Reshaping a nanobody against an Lcl C-terminal domain protein

The target was an Lcl C-terminal domain-containing protein from Nitrospinota, possibly a single domain of it. The site was a largely helical surface, with some loop and strand, that mixed acidic and hydrophobic side chains.

Target sequence: MEKPKSRFIKSDNGTIYDSQTSLTWKATDSYLDLEKEVTWDEAQEYAKQVNAENFGGHNDWRLPSFQEAASLYDEEKLNKDFKGGDIRMDSIFPPGAGNTTWTTEERGKEAQILFYINGCPYWYEKNDKTISHAVRLVRRG

Starting nanobody: QLQLVESGGGLVQAGGSMRLSCAASRNVSGYRMGWHRQAPGKQRELVAKIVLGFTSYADSVKGRFTISRDNTKNTVYLQMNSLKVEDTAVYYCAAYDPVYQPLYWGQGTQVTVSS

Computed backbone of the complex, before any changes:
Amino acid sequence: MEKPKSRFIKSDNGTIYDSQTSLTWKATDSYLDLEKEVTWDEAQEYAKQVNAENFGGHNDWRLPSFQEAASLYDEEKLNKDFKGGDIRMDSIFPPGAGNTTWTTEERGKEAQILFYINGCPYWYEKNDKTISHAVRLVRRG
Amino acid sequence: QLQLVESGGGLVQAGGSMRLSCAASRNVSGYRMGWHRQAPGKQRELVAKIVLGFTSYADSVKGRFTISRDNTKNTVYLQMNSLKVEDTAVYYCAAYDPVYQPLYWGQGTQVTVSS
């Protein structure tokens, strides 16, 4: 009988590999890095800067699809967001992150977020600074 | 285990310029790096910070100070121009690793601005 493998593998370079999906996540999201929430357009600029830094040795960081973002939601897991509230994400991810992530899903002037408190999608205007979010970047491999 | 060593401080006349350096003992890309200062009898205050190419500054230094870093040298800089007597302080380098969330401090370097 083979030894059970951990789903997530954290590296010293600030990345977390998910063996279940073969995706690599940036360990810290935009809130942990920037200490503020971001619009969808600001999330694009954040990804550009992370790539410009060759973060973790990579330059192909991007916003997740909704399905990719949802793969981190897990009812059996407990983590804390930036307000100290409960989110359903593995504790291998640093606490204090945003409770949402922007995704690649768009409709007109809106884009979709995943809400890690309940695992549900919601639509928000891309550039409404009064209702801002976070973004967790991903890459394949 | 992260060591931060500041250098470049000293005595400078008002209106002058000075560059501080903070050498990290290992790779700090992805860290939030910052400069803080503490004048005699005052609380330590944030002066400038940098993460992933994003910078921010205290209002008292905007337009005069510039934070930058060279990841190939694991070094963060503070370029201080148009120095004023009120900039006199011990300047500390700080590093915050948002992954494991420790905060590291250097020992500080004295900047003295004479009129």

All structures and binding outcomes here were computed, and none was measured. Numbering runs sequentially along each chain and follows no antibody scheme.

At the start, binder Arg32 (CDR1) and Lys49 (CDR2) formed salt bridges with target Glu35. In CDR2, Leu52 lay against target Asp33, Tyr46 and Glu53, and Phe54 against target Leu34, Glu45, Tyr46 and Gln49. Framework Asn71 hydrogen-bonded to target Glu53, while CDR3 reached target Lys10, Ala27, Thr28 and Pro95. Each trial was built on and compared with the incumbent, the best design so far.

Trial 1, F54W/P98K, gave a far poorer predicted binder that could not be placed reliably. Tryptophan may have been too large for the helical patch under binder Phe54, or CDR3 may have needed the rigid Pro98, which had rested on target Thr28.

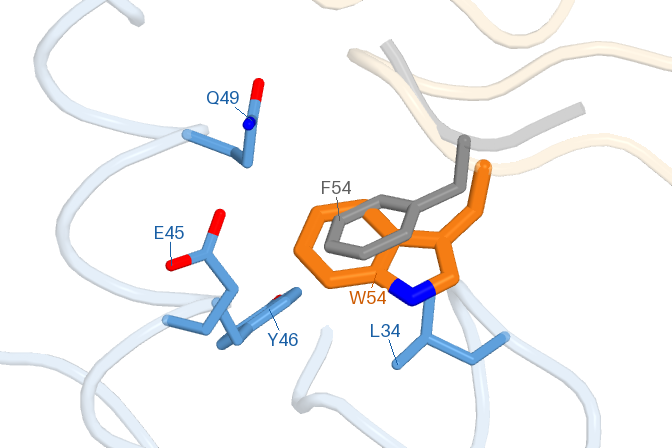
F54W beside target Leu34, Glu45, Tyr46 and Gln49, with the old side chain gray, the new one orange and target residues blue. These views use one predicted model apiece and draw its polar contacts as dashes; the text counts only contacts that most of the models share.

Trial 2, G30M/G53R, came out far behind in the prediction, with no dependable pose. Binder Gly30 had grazed target Phe55, and Gly53 had grazed target Gln49 and Glu53. Long side chains could have crowded these approaches or strained the loops.

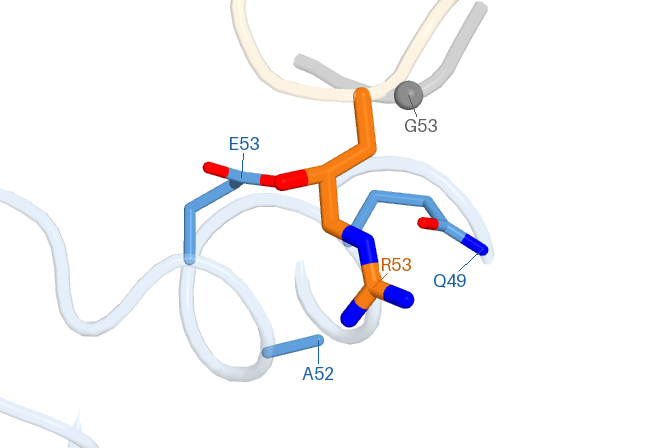
G53R near target Gln49, Ala52 and Glu53.

In trial 3, R32H/V99Y/Q101Y weakened predicted binding. Binder Tyr99 spread over target Lys10, Gly14, Ile16 and Ala27 and hydrogen-bonded to the backbone of Ser11 and Thr15. However, binder His32 touched target Asp33 in place of bridging to Glu35, Tyr101 lost the hydrogen bond to target Pro95, and Pro98 left target Thr28. Those losses apparently outweighed the gains.

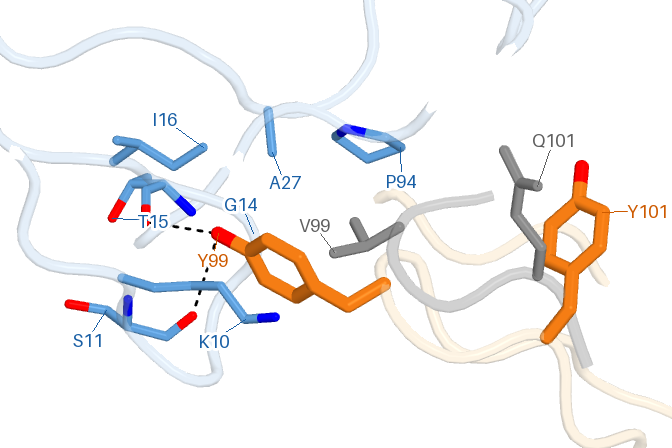
V99Y/Q101Y with target Lys10, Ser11, Thr15, Ala27 and Pro94.

Trial 4, R32N/F54K, was much less likely to bind, by the model, and had no trustworthy placement. It removed both a positive partner for target Glu35 and the ring lying on target Leu34 and Tyr46, and either loss could have been responsible.

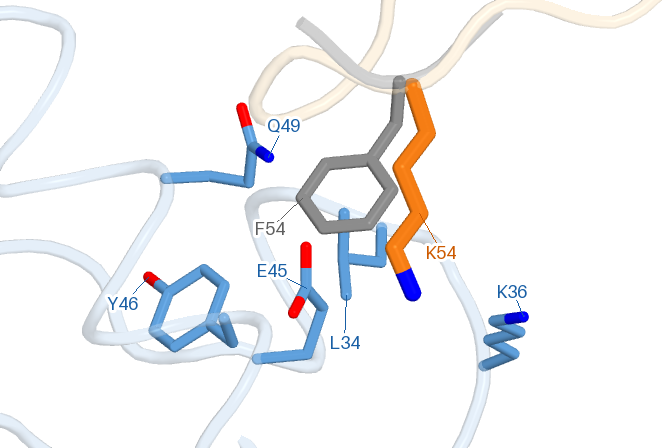
F54K laid onto the earlier design's pose, near target Leu34, Lys36, Glu45 and Tyr46.

With K49F/V99P/Y100L in trial 5, predicted binding was far weaker and the pose uncertain. Phenylalanine could not reproduce the salt bridge from binder Lys49 to target Glu35, and a second consecutive proline may have distorted CDR3.

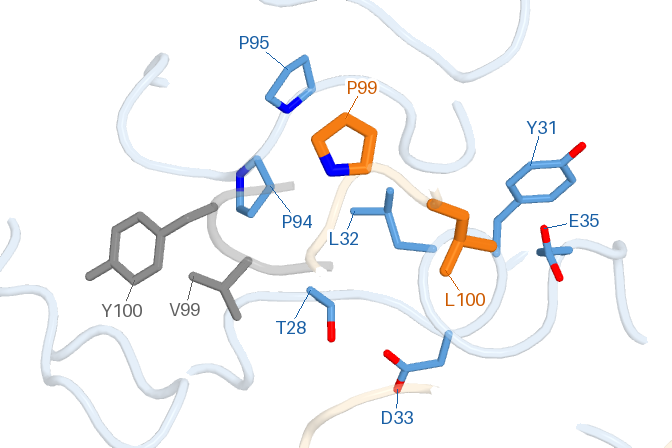
V99P/Y100L overlaid on the earlier pose, with target Thr28, Leu32, Glu35 and Pro94.

Trial 6, F54I/Y100M, fell far behind in the prediction and yielded no convincing complex. Isoleucine kept binder position 54 hydrophobic, so the patch around target Tyr46 may prefer a flat ring, although binder Tyr100, which had touched target Lys10, changed too.

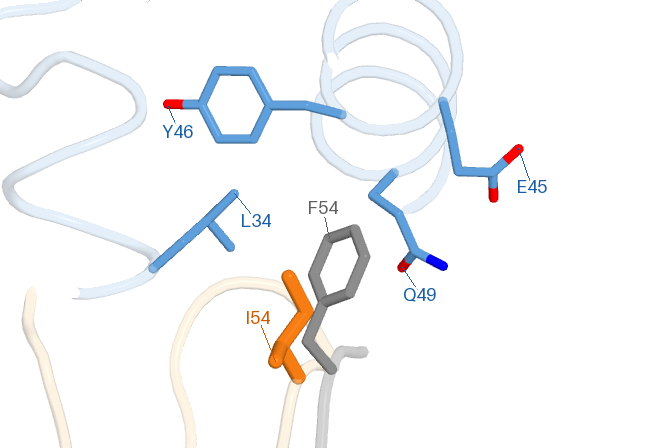
F54I with target Leu34, Glu45, Tyr46 and Gln49.

Trial 7, L52I/Y100H, produced a poorer predicted binder. Binder Ile52 gave up target Asp33 and Tyr46 for Gln49, Val50 and Phe55, keeping Glu53. Binder His100 moved from target Lys10 to Leu32 and Glu35, and Gln101 lost its bond to target Pro95. Both loops changed partners, so the cost could not be assigned to one.

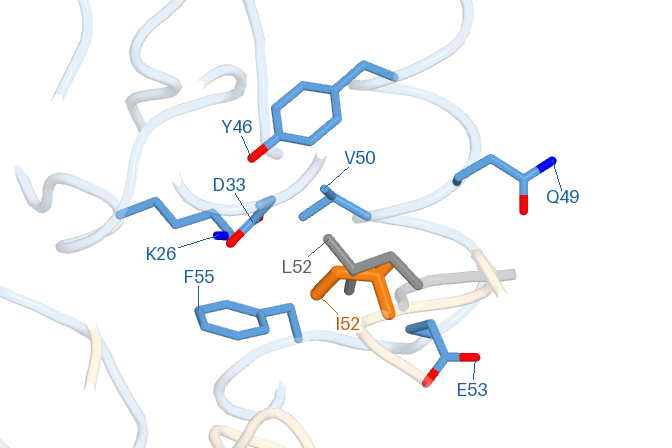
L52I among target Asp33, Tyr46, Val50, Glu53 and Phe55.

Trial 8, V51I/Y100T, came out ahead in the prediction and became the incumbent. In CDR2, Val51 had only brushed target Asp33 and Leu34, whereas the larger isoleucine packed against Asp33. Binder Thr100 made no lasting contact, but Arg32 gained a hydrogen bond to the target Asp33 backbone, and Val99 reached target Pro94. A snugger fit was plausible, though neither substitution was tested alone.

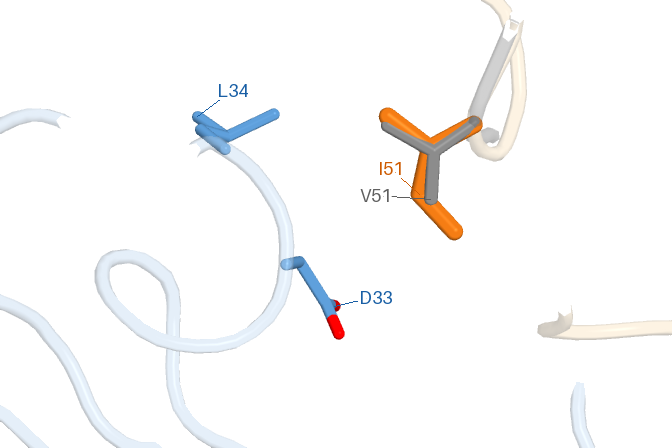
V51I next to target Asp33 and Leu34.

In trial 9, S29V/Q101N made binding less likely, by the model. Val29 in CDR1 found a hydrophobic partner in target Phe55, but binder Asn101 lost the bond to the target Pro95 backbone. Asparagine, one methylene shorter than glutamine, probably could not reach.

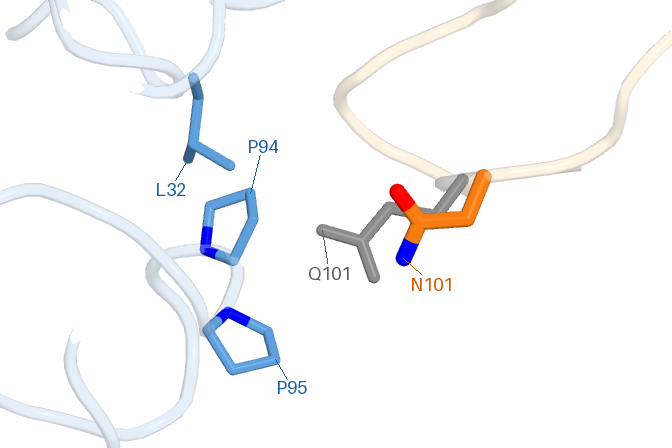
Q101N near target Leu32, Pro94 and Pro95.

Trial 10, R32Y/L52Y/Q101L, was a far poorer predicted binder, without a settled pose. Binder Arg32 had held target Glu35 and the backbone of Leu32 and Asp33, a network that tyrosine was unlikely to replace. Leucine's side chain could not hydrogen-bond to target Pro95, and any effect of binder Tyr52 was obscured.

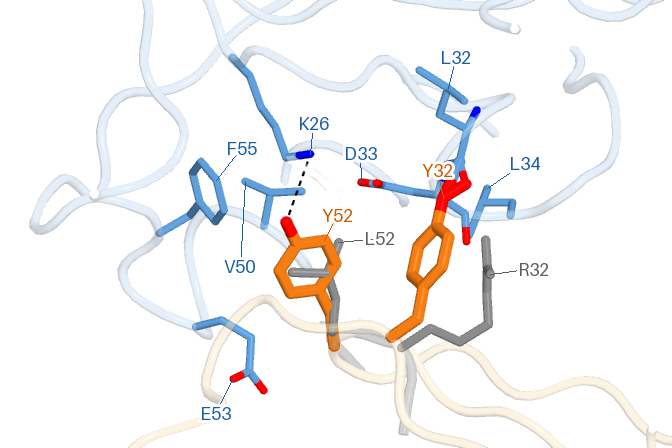
L52Y/R32Y with target Lys26, Leu32, Asp33, Glu53 and Phe55.

V28T alone, in trial 11, weakened predicted binding. This CDR1 position had no stable target contact before or after, yet binder Val99 lost target Thr28 and Pro94, and Gln101 lost target Pro95. The contacts did not explain how the effect reached CDR3.

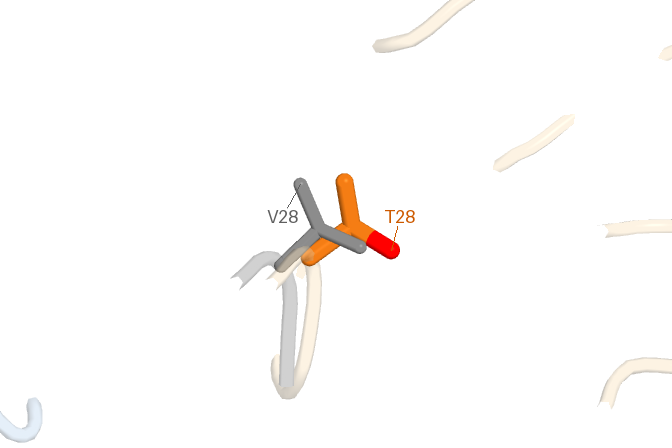
V28T, with no target residue close enough to draw.

Trial 12, G53A/P98L, landed far behind in the prediction and could not be positioned with confidence. Even a methyl group may have been unwelcome at binder position 53, but the loss of Pro98, then resting on target Thr28 and Leu32, was an equally possible cause.

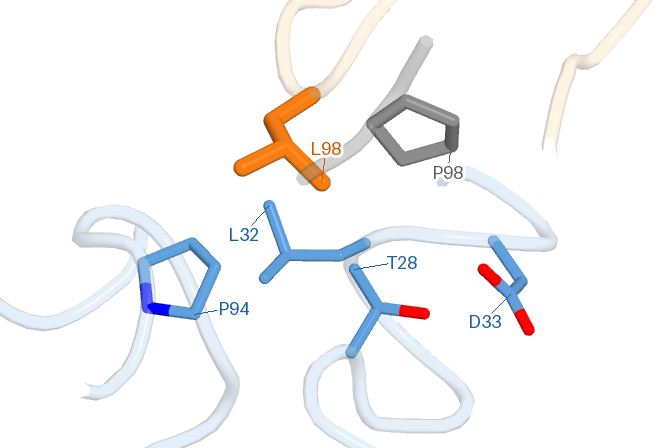
P98L placed on the earlier pose, beside target Thr28, Leu32, Asp33 and Pro94.

In trial 13, P98R/Q101I left the nanobody much less likely to bind, by the model, with no reliable pose. A flexible, charged side chain replaced the compact proline, and isoleucine removed the amide that had bonded to target Pro95. Both could have unsettled CDR3.

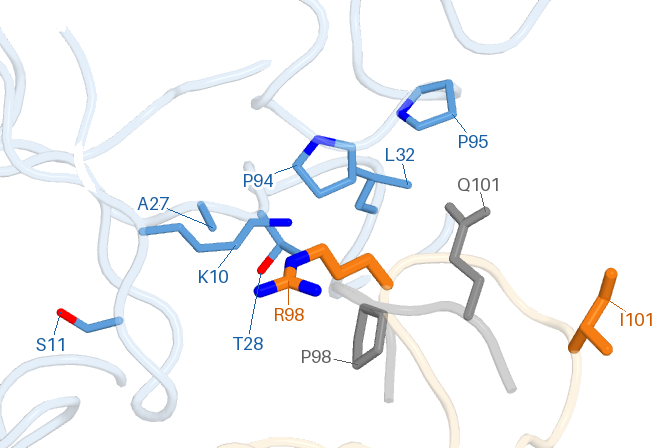
P98R/Q101I with target Thr28, Leu32, Pro94 and Pro95.

Trial 14, G53K, made predicted binding far weaker. Lysine only skimmed target Gln49 and Glu53, as glycine had, so contacts did not account for the drop. Together with the arginine and alanine variants, this suggested that the CDR2 turn needed glycine's backbone freedom.

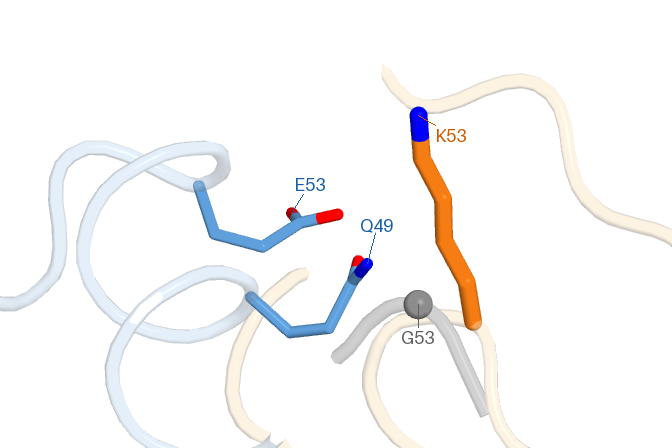
G53K beside target Gln49 and Glu53.

Trial 15, L52F/Y96F, gave a better predicted binder and was carried forward. In the incumbent, binder Leu52 had packed only on target Glu53. Phe52 also reached target Lys26, Asp33, Tyr46, Gln49, Val50 and Phe55, a partly aromatic surface well suited to a ring. Binder position 96 stayed off the target, making Phe52 the likelier contributor, although the pair was never separated.

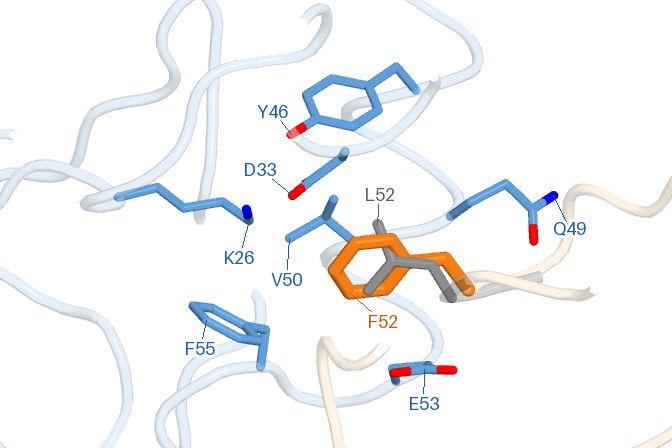
L52F among target Lys26, Asp33, Tyr46, Val50, Glu53 and Phe55.

Trial 16, Q101N, came out behind in the prediction. The hydrogen bond to target Pro95 disappeared again, now with no accompanying substitution, supporting the idea that glutamine's length mattered in this version of CDR3.

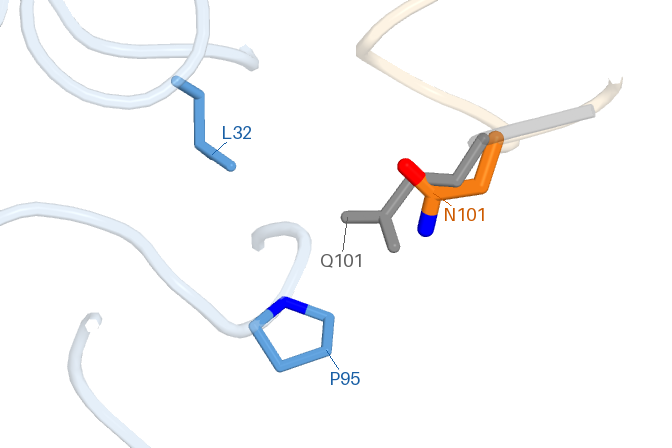
Q101N with target Leu32 and Pro95.

In trial 17, V28T/S29V/V99A strengthened predicted binding and became the incumbent. Binder position 29 traded a hydrogen bond with target Glu53 for packing on Phe55. Binder Ala99 only brushed target Thr28 and Pro94, the binder's own Thr28 made no steady contact, and Gln101 lost its bond to target Pro95. V28T and S29V had each appeared in losing trials, so context evidently mattered, perhaps through binder Phe52 or the smaller Ala99.

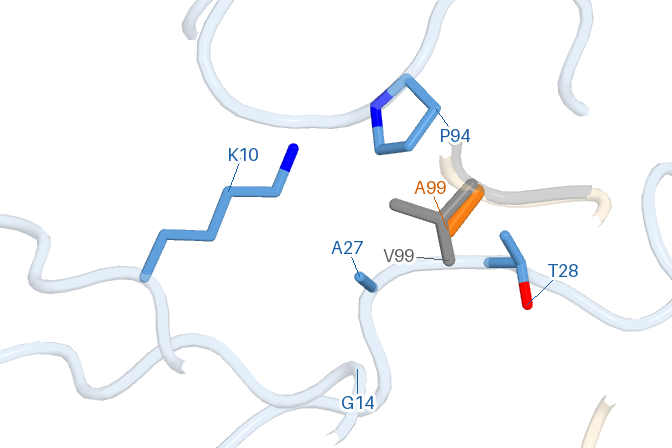
V99A near target Lys10, Ala27, Thr28 and Pro94.

Trial 18, P102D, was more likely to bind, by the model, and was kept. Neither residue at this CDR3 position held a target contact, and framework Arg69 lost a salt bridge to target Glu53. The contacts left the gain unexplained, though altered loop flexibility was possible.

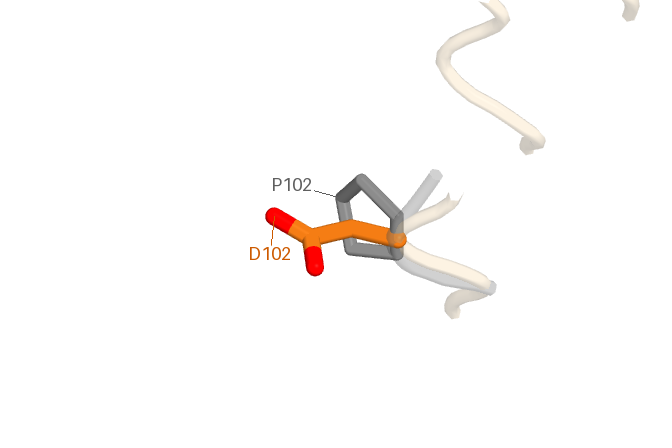
P102D, with no target residue within drawing range.

That design was the best overall and a far better predicted binder than the start, carrying V28T/S29V/V51I/L52F/Y96F/V99A/Y100T/P102D.

Final nanobody: QLQLVESGGGLVQAGGSMRLSCAASRNTVGYRMGWHRQAPGKQRELVAKIIFGFTSYADSVKGRFTISRDNTKNTVYLQMNSLKVEDTAVYYCAAFDPATQDLYWGQGTQVTVSS

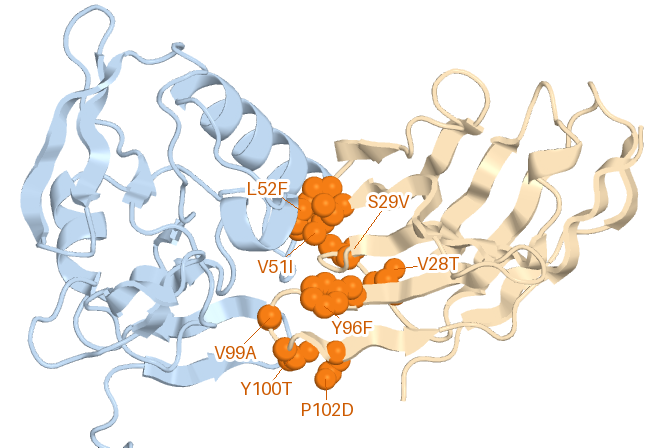
The final complex, with the target pale blue, the binder pale orange and the substituted side chains as orange spheres.

For this target, the predictions favored phenylalanines at binder positions 52 and 54 against the helical face, with glycine between them. They favored keeping positive Arg32 and Lys49 around target Glu35, with the arginine also bonding to the target backbone. The confidently modelled final interface also used aliphatic Val29 and Ile51 on target Phe55 and Asp33, polar Asn71 on target Glu53, and Pro98 on target Leu32. Small side chains sufficed at binder positions 99 and 100.

The predictions disfavored every variant that replaced binder Arg32, Lys49, Gly53, Phe54 or Pro98, though only Gly53 was changed alone. Shortening binder Gln101 was also unfavorable, even though the final design did without its hydrogen bond.